# Shaping a minibinder against a PD(D/E)XK endonuclease domain

The target is a PD(D/E)XK endonuclease domain-containing protein from Pseudomonadota. The site spans several strands and their neighbouring loops, mixing hydrophobic and charged side chains.

Target sequence: MSHPIEPLALRKIDYGKLNSRQKETYNFHRIAARLAEYGYNSILLSDDWLGADFIAYHNDGERFYRIQLKGRMTIDRKYVGRDLYIAFIHADRVYVYPHDEMADRIDAVGRINESESWSKHRSYSWPSPPAWLREQLTEFEVA

The starting design is a helical minibinder of 65 residues: NEKEELFEAIIELFKELFKIYKEQGMDIDDVQDFVDEIIKKAVKSDPEEIREMIRSLRELIKELQ

Computed backbone of the complex, before any changes:
């Protein structure tokens, strides 16, 4: 008796109905695929190892990065001084930025001081990056 | 912290291994598979186990040279 040969069942998901873990997995695969176009291999980690969700390393064997996945643009004092990168997706654009450098740029713009999030709450995130923040993000898009 | 230092040591050994494979014309796929396996194992290891991995990597590199 032969096994049936079936095409994959293909029905696009509604991203908004995914749970947090499903969203993380979904976003990881999209980011990893985009990074692969630039020669990066991405390894999803099973634990919160040193604050990273995955390792990306280049085919050249010289560039290795620890990357934290976020559902939105985020800076957080718990990441300071750890040589971490933040990756997220907004409006179908992939961004990967060095955490500490981005935090410094945002502080220099002065908008966090007005909101008190960075000085008072030790973290800040934006559901939708405003224009001034998108200007800072342009350099870090993985197109 | 100790795990970050151990991680940096492993990464430097990976860079050396990649360099050896490139210089000797060996198959890069083999080192990439090995790197992936070691990273995944190290995440689940305690510092002493990671130190043993580092010692083994250094021995491998020495043998290949």
């Amino acid at each position: 008796m032969s096994h049936p040969i079936e095409p994959l069942a293909l029905r696009k998901i509604d991203y908004g109905k995914l749970n947090s873990r499903q969203k993380e997995t979904y976003n990881f695969h999209r980011i990893a695929a985009r990074l692969a176009e630039y020669g990066y291999n991405s390894i999803l980690l099973s634990d919160d190892w040193l604050g990273a969700d995955f390792i990306a390393y280049h085919n050249d064997g010289e560039r290795f990065y620890r990357i934290q996945l976020k559902g939105r643009m985020t800076i957080d004092r718990k990441y300071v001084g750890r040589d971490l990168y933040i990756a997220f997706i907004h409006a179908d654009r992939v961004y990967v930025y060095p955490h500490d450098e981005m935090a410094d740029r945002i502080d220099a713009v002065g908008r966090i001081n007005e909101s008190e999030s960075w000085s008072k709450h030790r973290s800040y995130s934006w559901p939708s990056p405003p224009a001034w923040l998108r200007e800072q993000l342009t350099e870090f898009e993985v197109a | 912290n100790e795990k970050e230092e151990l991680f940096e040591a492993i990464i430097e050994l990976f860079k050396e291994l990649f360099k050896i494979y490139k210089e000797q014309g060996m198959d890069i796929d083999d080192v990439q598979d090995f790197v992936d396996e070691i990273i995944k194992k190290a995440v689940k290891s305690d510092p002493e186990e990671i130190r043993e991995m580092i010692r083994s990597l250094r021995e491998l590199i020495k043998e290949l040279q």

Binder helix 1 runs from target Leu50 and Arg82, across Phe64, to the loop around Asp60. Helix 2 lies over target Ile43, Leu45 and Tyr57. Every structure and every shift in binding here comes from computation, not experiment. Each variant is built on, and compared with, the best design so far, called the incumbent.

## Along helix 1

Would F18L help or hurt the predicted interaction with the target?

Result: Hurt, severely. Binder Phe18 rests against target Tyr57, Gly61 and Phe64, whereas the leucine variant cannot be placed reliably on the target. A broad aromatic ring may fill this spot in a way that a smaller, branched side chain cannot.

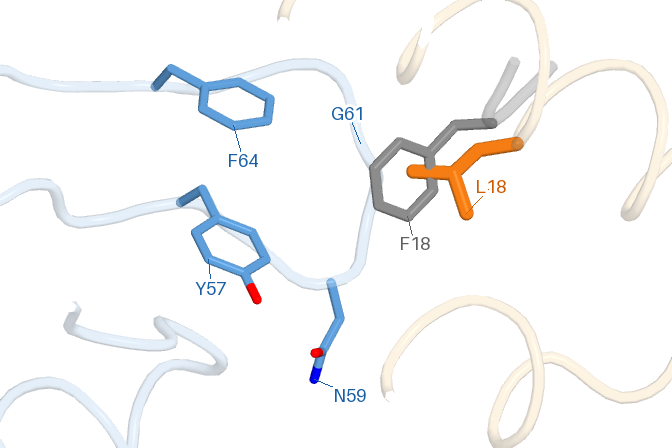
F18L near target Tyr57, Gly61 and Phe64, with the old side chain in gray, the new one in orange and target residues in blue. Throughout, dashed lines are the polar contacts of just the one model drawn; the description keeps to bonds found in a majority of the models.

Will K22R let the binder engage the target more strongly?

Result: No, it is predicted to engage about as strongly. Arginine keeps the lysine's hydrogen bond to the backbone of target Asp60 and adds a salt bridge to Glu62. The extra pairing brings no evident benefit, so Lys22 stays.

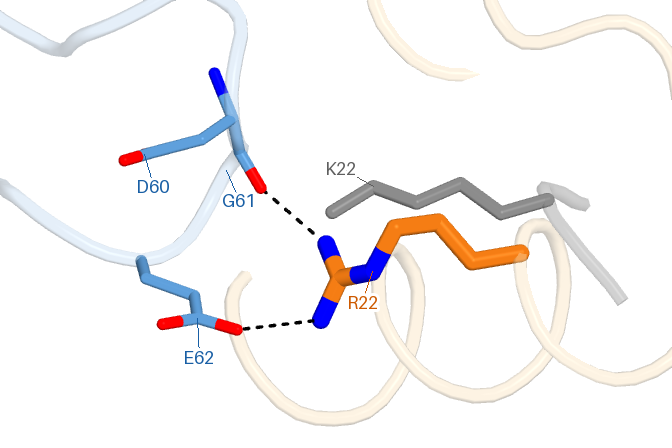
K22R beside target Asp60, Gly61 and Glu62.

Would K22R+Q32I be a gain or a loss for binding?

Result: A predicted loss. On helix 2, binder Gln32 has a backbone hydrogen bond with target Tyr57 and another hydrogen bond to Asn59, while isoleucine merely leans on Asn59. Binder Lys15 and Ile39 also lose contact with target Glu62 and Ile55, respectively. Since K22R alone is neutral, Q32I is the likely cause.

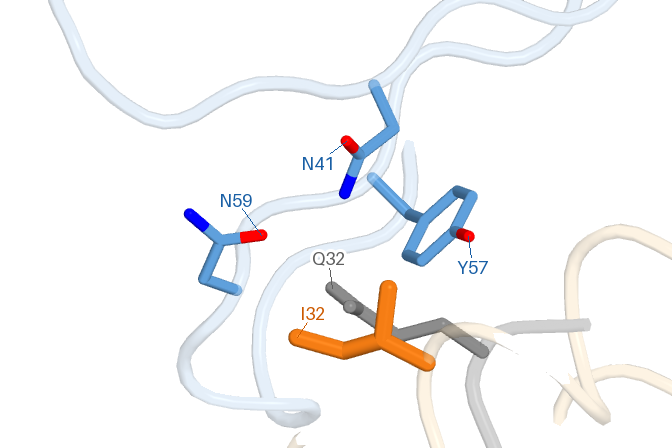
Q32I with target Asn41, Tyr57 and Asn59.

Does E4K compromise recognition of the target?

Result: Yes, predicted recognition suffers. Binder Glu4 touches target Leu50 and forms a salt bridge with Arg82. Lysine trades both for a bridge to target Asp83. With target Arg66 also nearby, this spot probably suits a negative charge better.

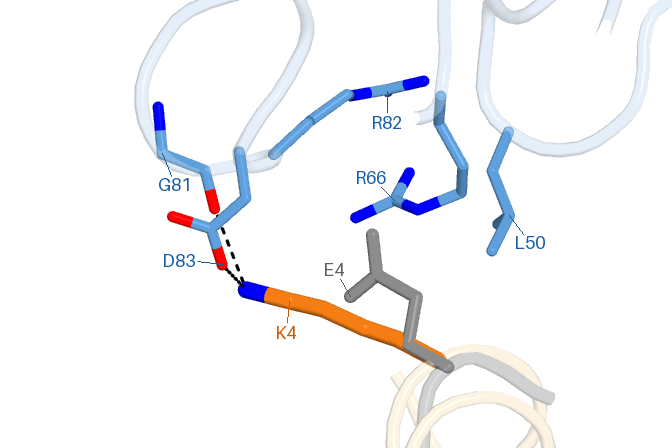
E4K among target Leu50, Arg66, Arg82 and Asp83.

Does the K3E variant weaken or strengthen the modelled association?

Result: It strengthens it and becomes the incumbent. Binder Lys3 only grazes target Trp49 and Leu50, whereas glutamate settles against Trp49. Reversing the charge may also suit the target arginines near this end of the helix.

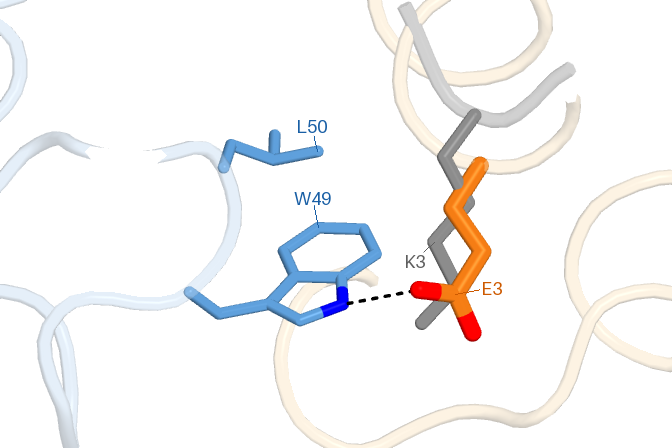
K3E next to target Trp49 and Leu50.

Suppose you need a binder at least as good as this new incumbent. Does adding K22R clear that bar?

Result: Yes, it is predicted to match it, but the edit is not kept. Binder Lys22 now reaches both the backbone of target Asp60 and the charge of Glu62, while arginine holds only the backbone bond. Again, the salt bridge seems to matter little.

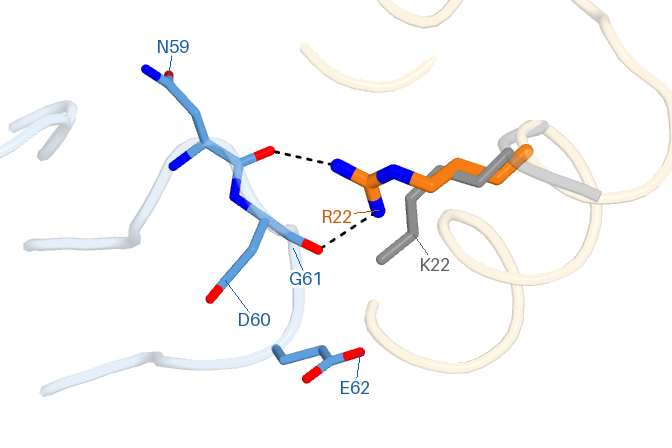
K22R at the target loop from Asn59 to Glu62.

Would F7Y+F18N help or hurt the interaction?

Result: It is predicted to hurt badly. Binder Tyr7 keeps target Leu50 and Ile55 but exchanges Trp49 for Phe64 and Arg66. Small, polar Asn18 hardly reaches the target, giving up the ring's packing. Other contacts shift too, with binder Glu4 switching from target Arg82 to Arg66. The loss of Phe18 could explain the result, so the tyrosine cannot be judged separately.

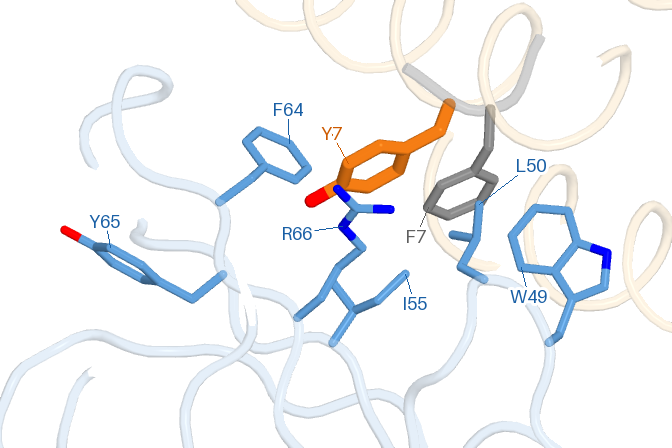
F7Y among target Trp49, Leu50, Ile55, Phe64 and Arg66.

Will E8V+K22L let the binder engage the target more strongly?

Result: No, far less strongly, by prediction. Binder Glu8 loses its salt bridge to target Arg66, and valine finds no lasting partner. Leu22 only brushes target Asp60, lacking the lysine's hydrogen bond and salt bridge. Both edits remove polar links, and either could account for the drop.

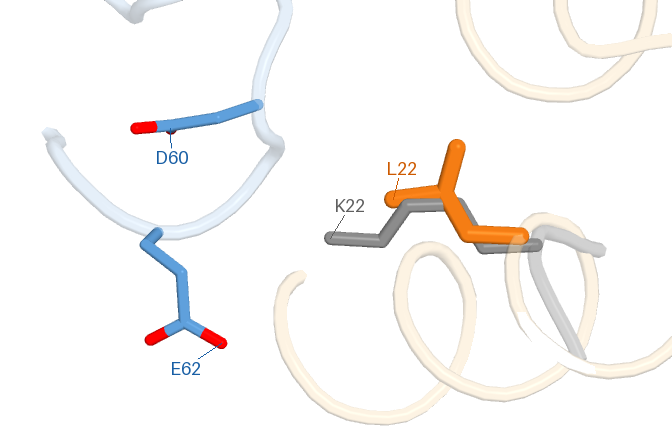
K22L with target Asp60 and Glu62.

Would F18T be a gain or a loss for binding?

Result: A large predicted loss. Threonine still touches target Gly61 but no longer meets Tyr57 or Phe64. As with leucine, the side chain appears too small to stand in for the ring.

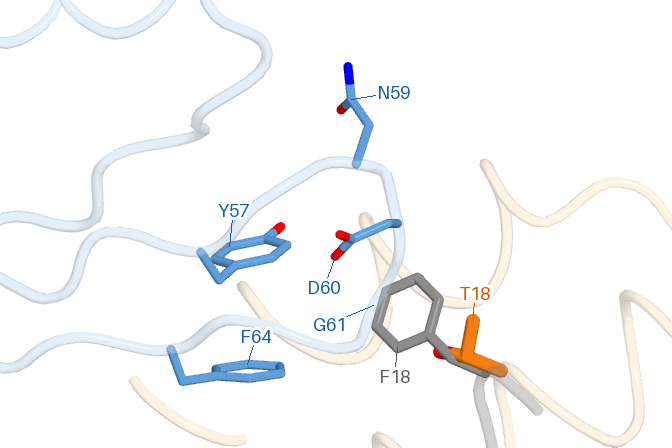
F18T near target Tyr57, Gly61 and Phe64.

## Helix 2 and the start of helix 1

Does K40V compromise recognition of the target?

Result: No, predicted recognition is essentially unaffected, and the incumbent stays. Binder Lys40 lies against target Ile43, which the shorter valine scarcely reaches. That contact seems to contribute little.

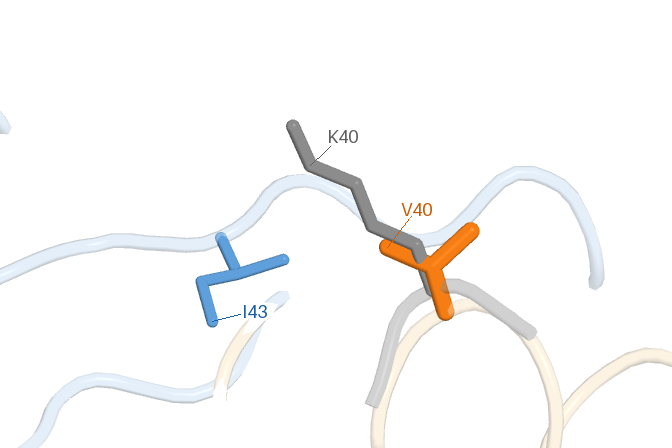
K40V beside target Ile43.

Does the E4D+Q32Y+V43T variant weaken or strengthen the association?

Result: It is predicted to strengthen it, and all three edits carry forward. Binder Asp4 gives up target Leu50 but pairs with both Arg66 and Arg82. Tyr32 lies against target Asn59 and hydrogen bonds to its backbone, offering a polar link that isoleucine lacks. Thr43 keeps the valine's contacts with target Leu45 and Trp49. Elsewhere, binder Lys22 loses its salt bridge and Asp36 its packing on target Tyr57. No single edit can take the credit.

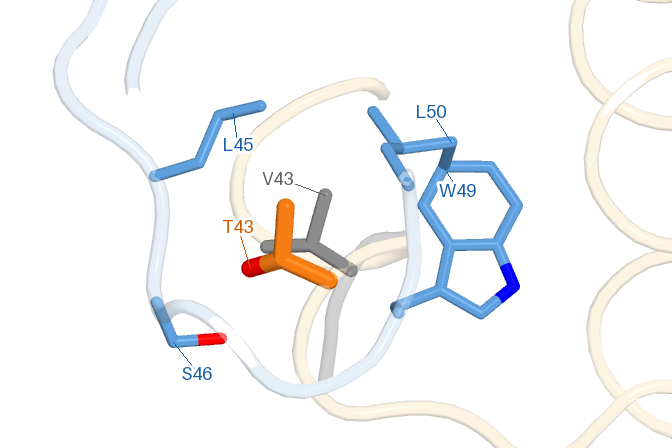
V43T with target Leu45, Ser46, Trp49 and Leu50.

You need a binder at least as good as the incumbent. Does E3K+D4E+R51K clear that bar?

Result: No, it is predicted to fall short. Binder Lys3 rests on target Trp49, Glu4 retains both arginine bridges, and position 51 on helix 3 has no steady target contact before or after. These contacts do not explain the decline, though undoing the favorable K3E is a plausible cause.

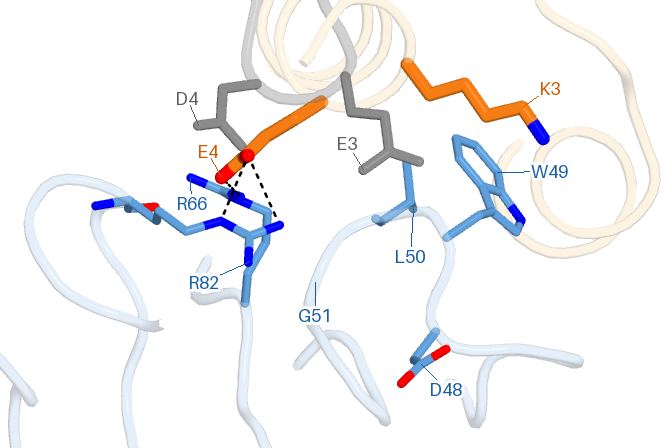
D4E and E3K near target Trp49, Leu50, Arg66 and Arg82.

## The strand surface and the Trp49 loop

Would I11E+F18T+I39E help or hurt the predicted interaction?

Result: Hurt, and by a wide margin. In the incumbent, binder Ile11 and Phe18 cover target Phe64, while Ile39 covers Ile43 and Ile55. The variant has no dependable bound arrangement. Burying acids against this hydrophobic surface is probably costly, but F18T is already very damaging alone.

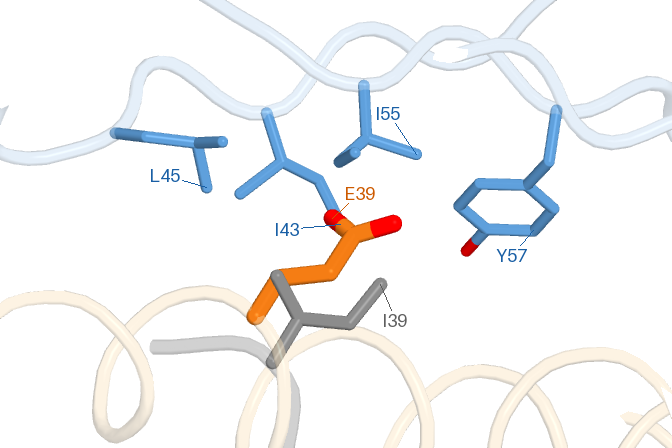
I39E, with the variant laid onto the earlier design's pose, near target Ile43, Leu45, Ile55 and Tyr57.

Will E3M let the binder engage the target more strongly?

Result: No, it is expected to engage less strongly. In this incumbent, binder Glu3 only skims target Trp49, Leu50 and Arg82. Methionine packs against the first two, while binder Ile50 loses its contact with Trp49. Together with the lysine comparison, this suggests that negative charge matters more than packing at position 3.

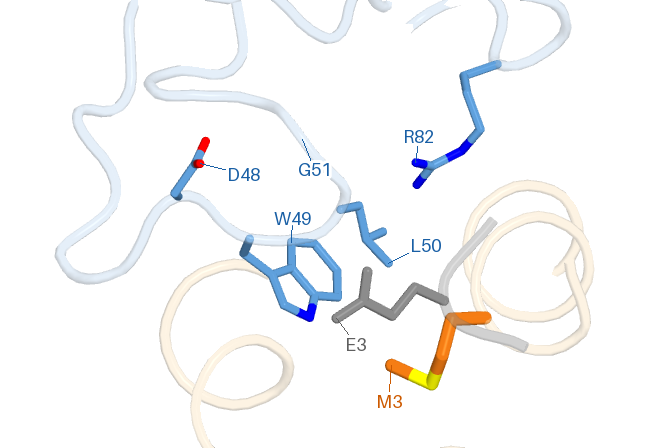
E3M beside target Trp49, Leu50 and Arg82.

Would T43V+I50M be a gain or a loss for binding?

Result: A large computed loss. Binder Val43 meets target Leu45 and Trp49 just as threonine does. On helix 3, Ile50 sits against Trp49, but methionine makes only glancing contact. That lost packing may be responsible, although the threonine's hydroxyl could matter too.

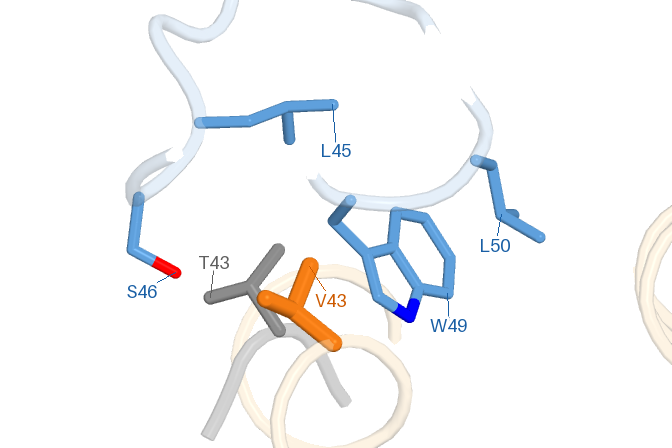
T43V near target Leu45, Ser46 and Trp49.

Does V31L+D36E compromise recognition of the target?

Result: No, predicted recognition improves, and both helix 2 edits are kept. Neither valine nor leucine at binder position 31 touches the target steadily. Glu36 stays against target Ile43 but lacks the aspartate's hydrogen bond to Tyr57. Meanwhile, binder Lys22 regains its bridge to target Glu62, and Phe18 loses contact with Phe64. The contacts offer no clear reason for the gain.

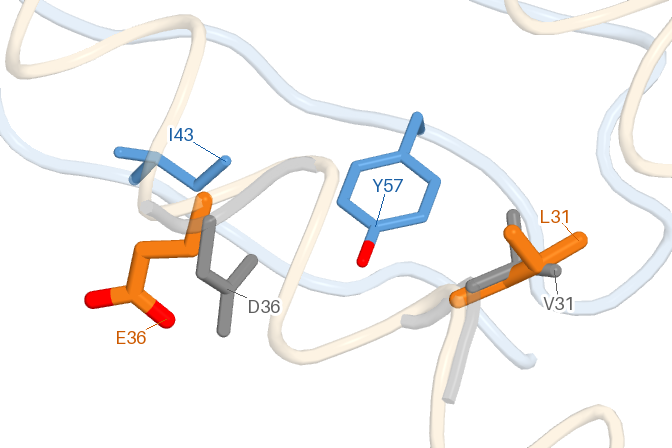
D36E and V31L with target Ile43 and Tyr57.

## The whole interface

The best design carries K3E+E4D+V31L+Q32Y+D36E+V43T. It is predicted to bind far better than the start, and its interface is modelled with confidence.

Final sequence: NEEDELFEAIIELFKELFKIYKEQGMDIDDLYDFVEEIIKKATKSDPEEIREMIRSLRELIKELQ

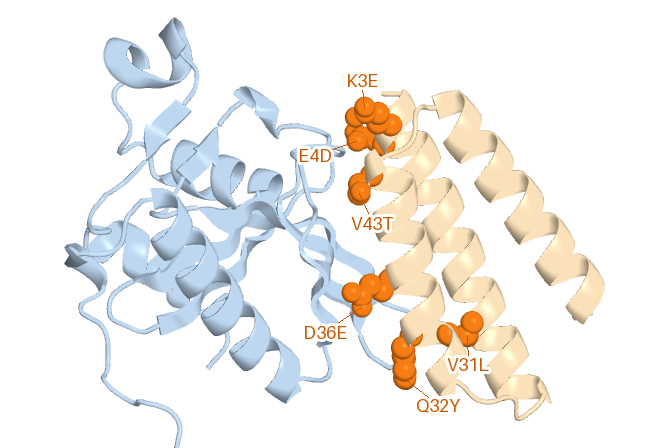
The final complex, with the target in pale blue, the binder in pale orange and side chains that differ from the start as orange spheres.

The predictions favor a hydrophobic centre, with binder Phe7, Ile11, Phe14, Val35 and Ile39 covering the target's strands, though none is tested alone. The clearest preference is for phenylalanine at position 18, where every smaller replacement fares far worse, even though its final packing is limited to target Gly61.

At the start of helix 1, they favor acids at positions 3 and 4, near target Arg66 and Arg82. At position 22, lysine and arginine serve about equally, each bonding to the backbone of target Asp60. Binder Tyr32 by target Asn59, Thr43 and Ile50 by target Trp49, and the Leu31 and Glu36 pair are supported only by combined edits. Position 40 tolerates valine.

The predictions argue against shrinking Phe18, placing lysine at position 3 or 4, or putting methionine at position 3. With less certainty, they also disfavor acids in the hydrophobic centre and purely aliphatic side chains at positions 8, 22 and 32.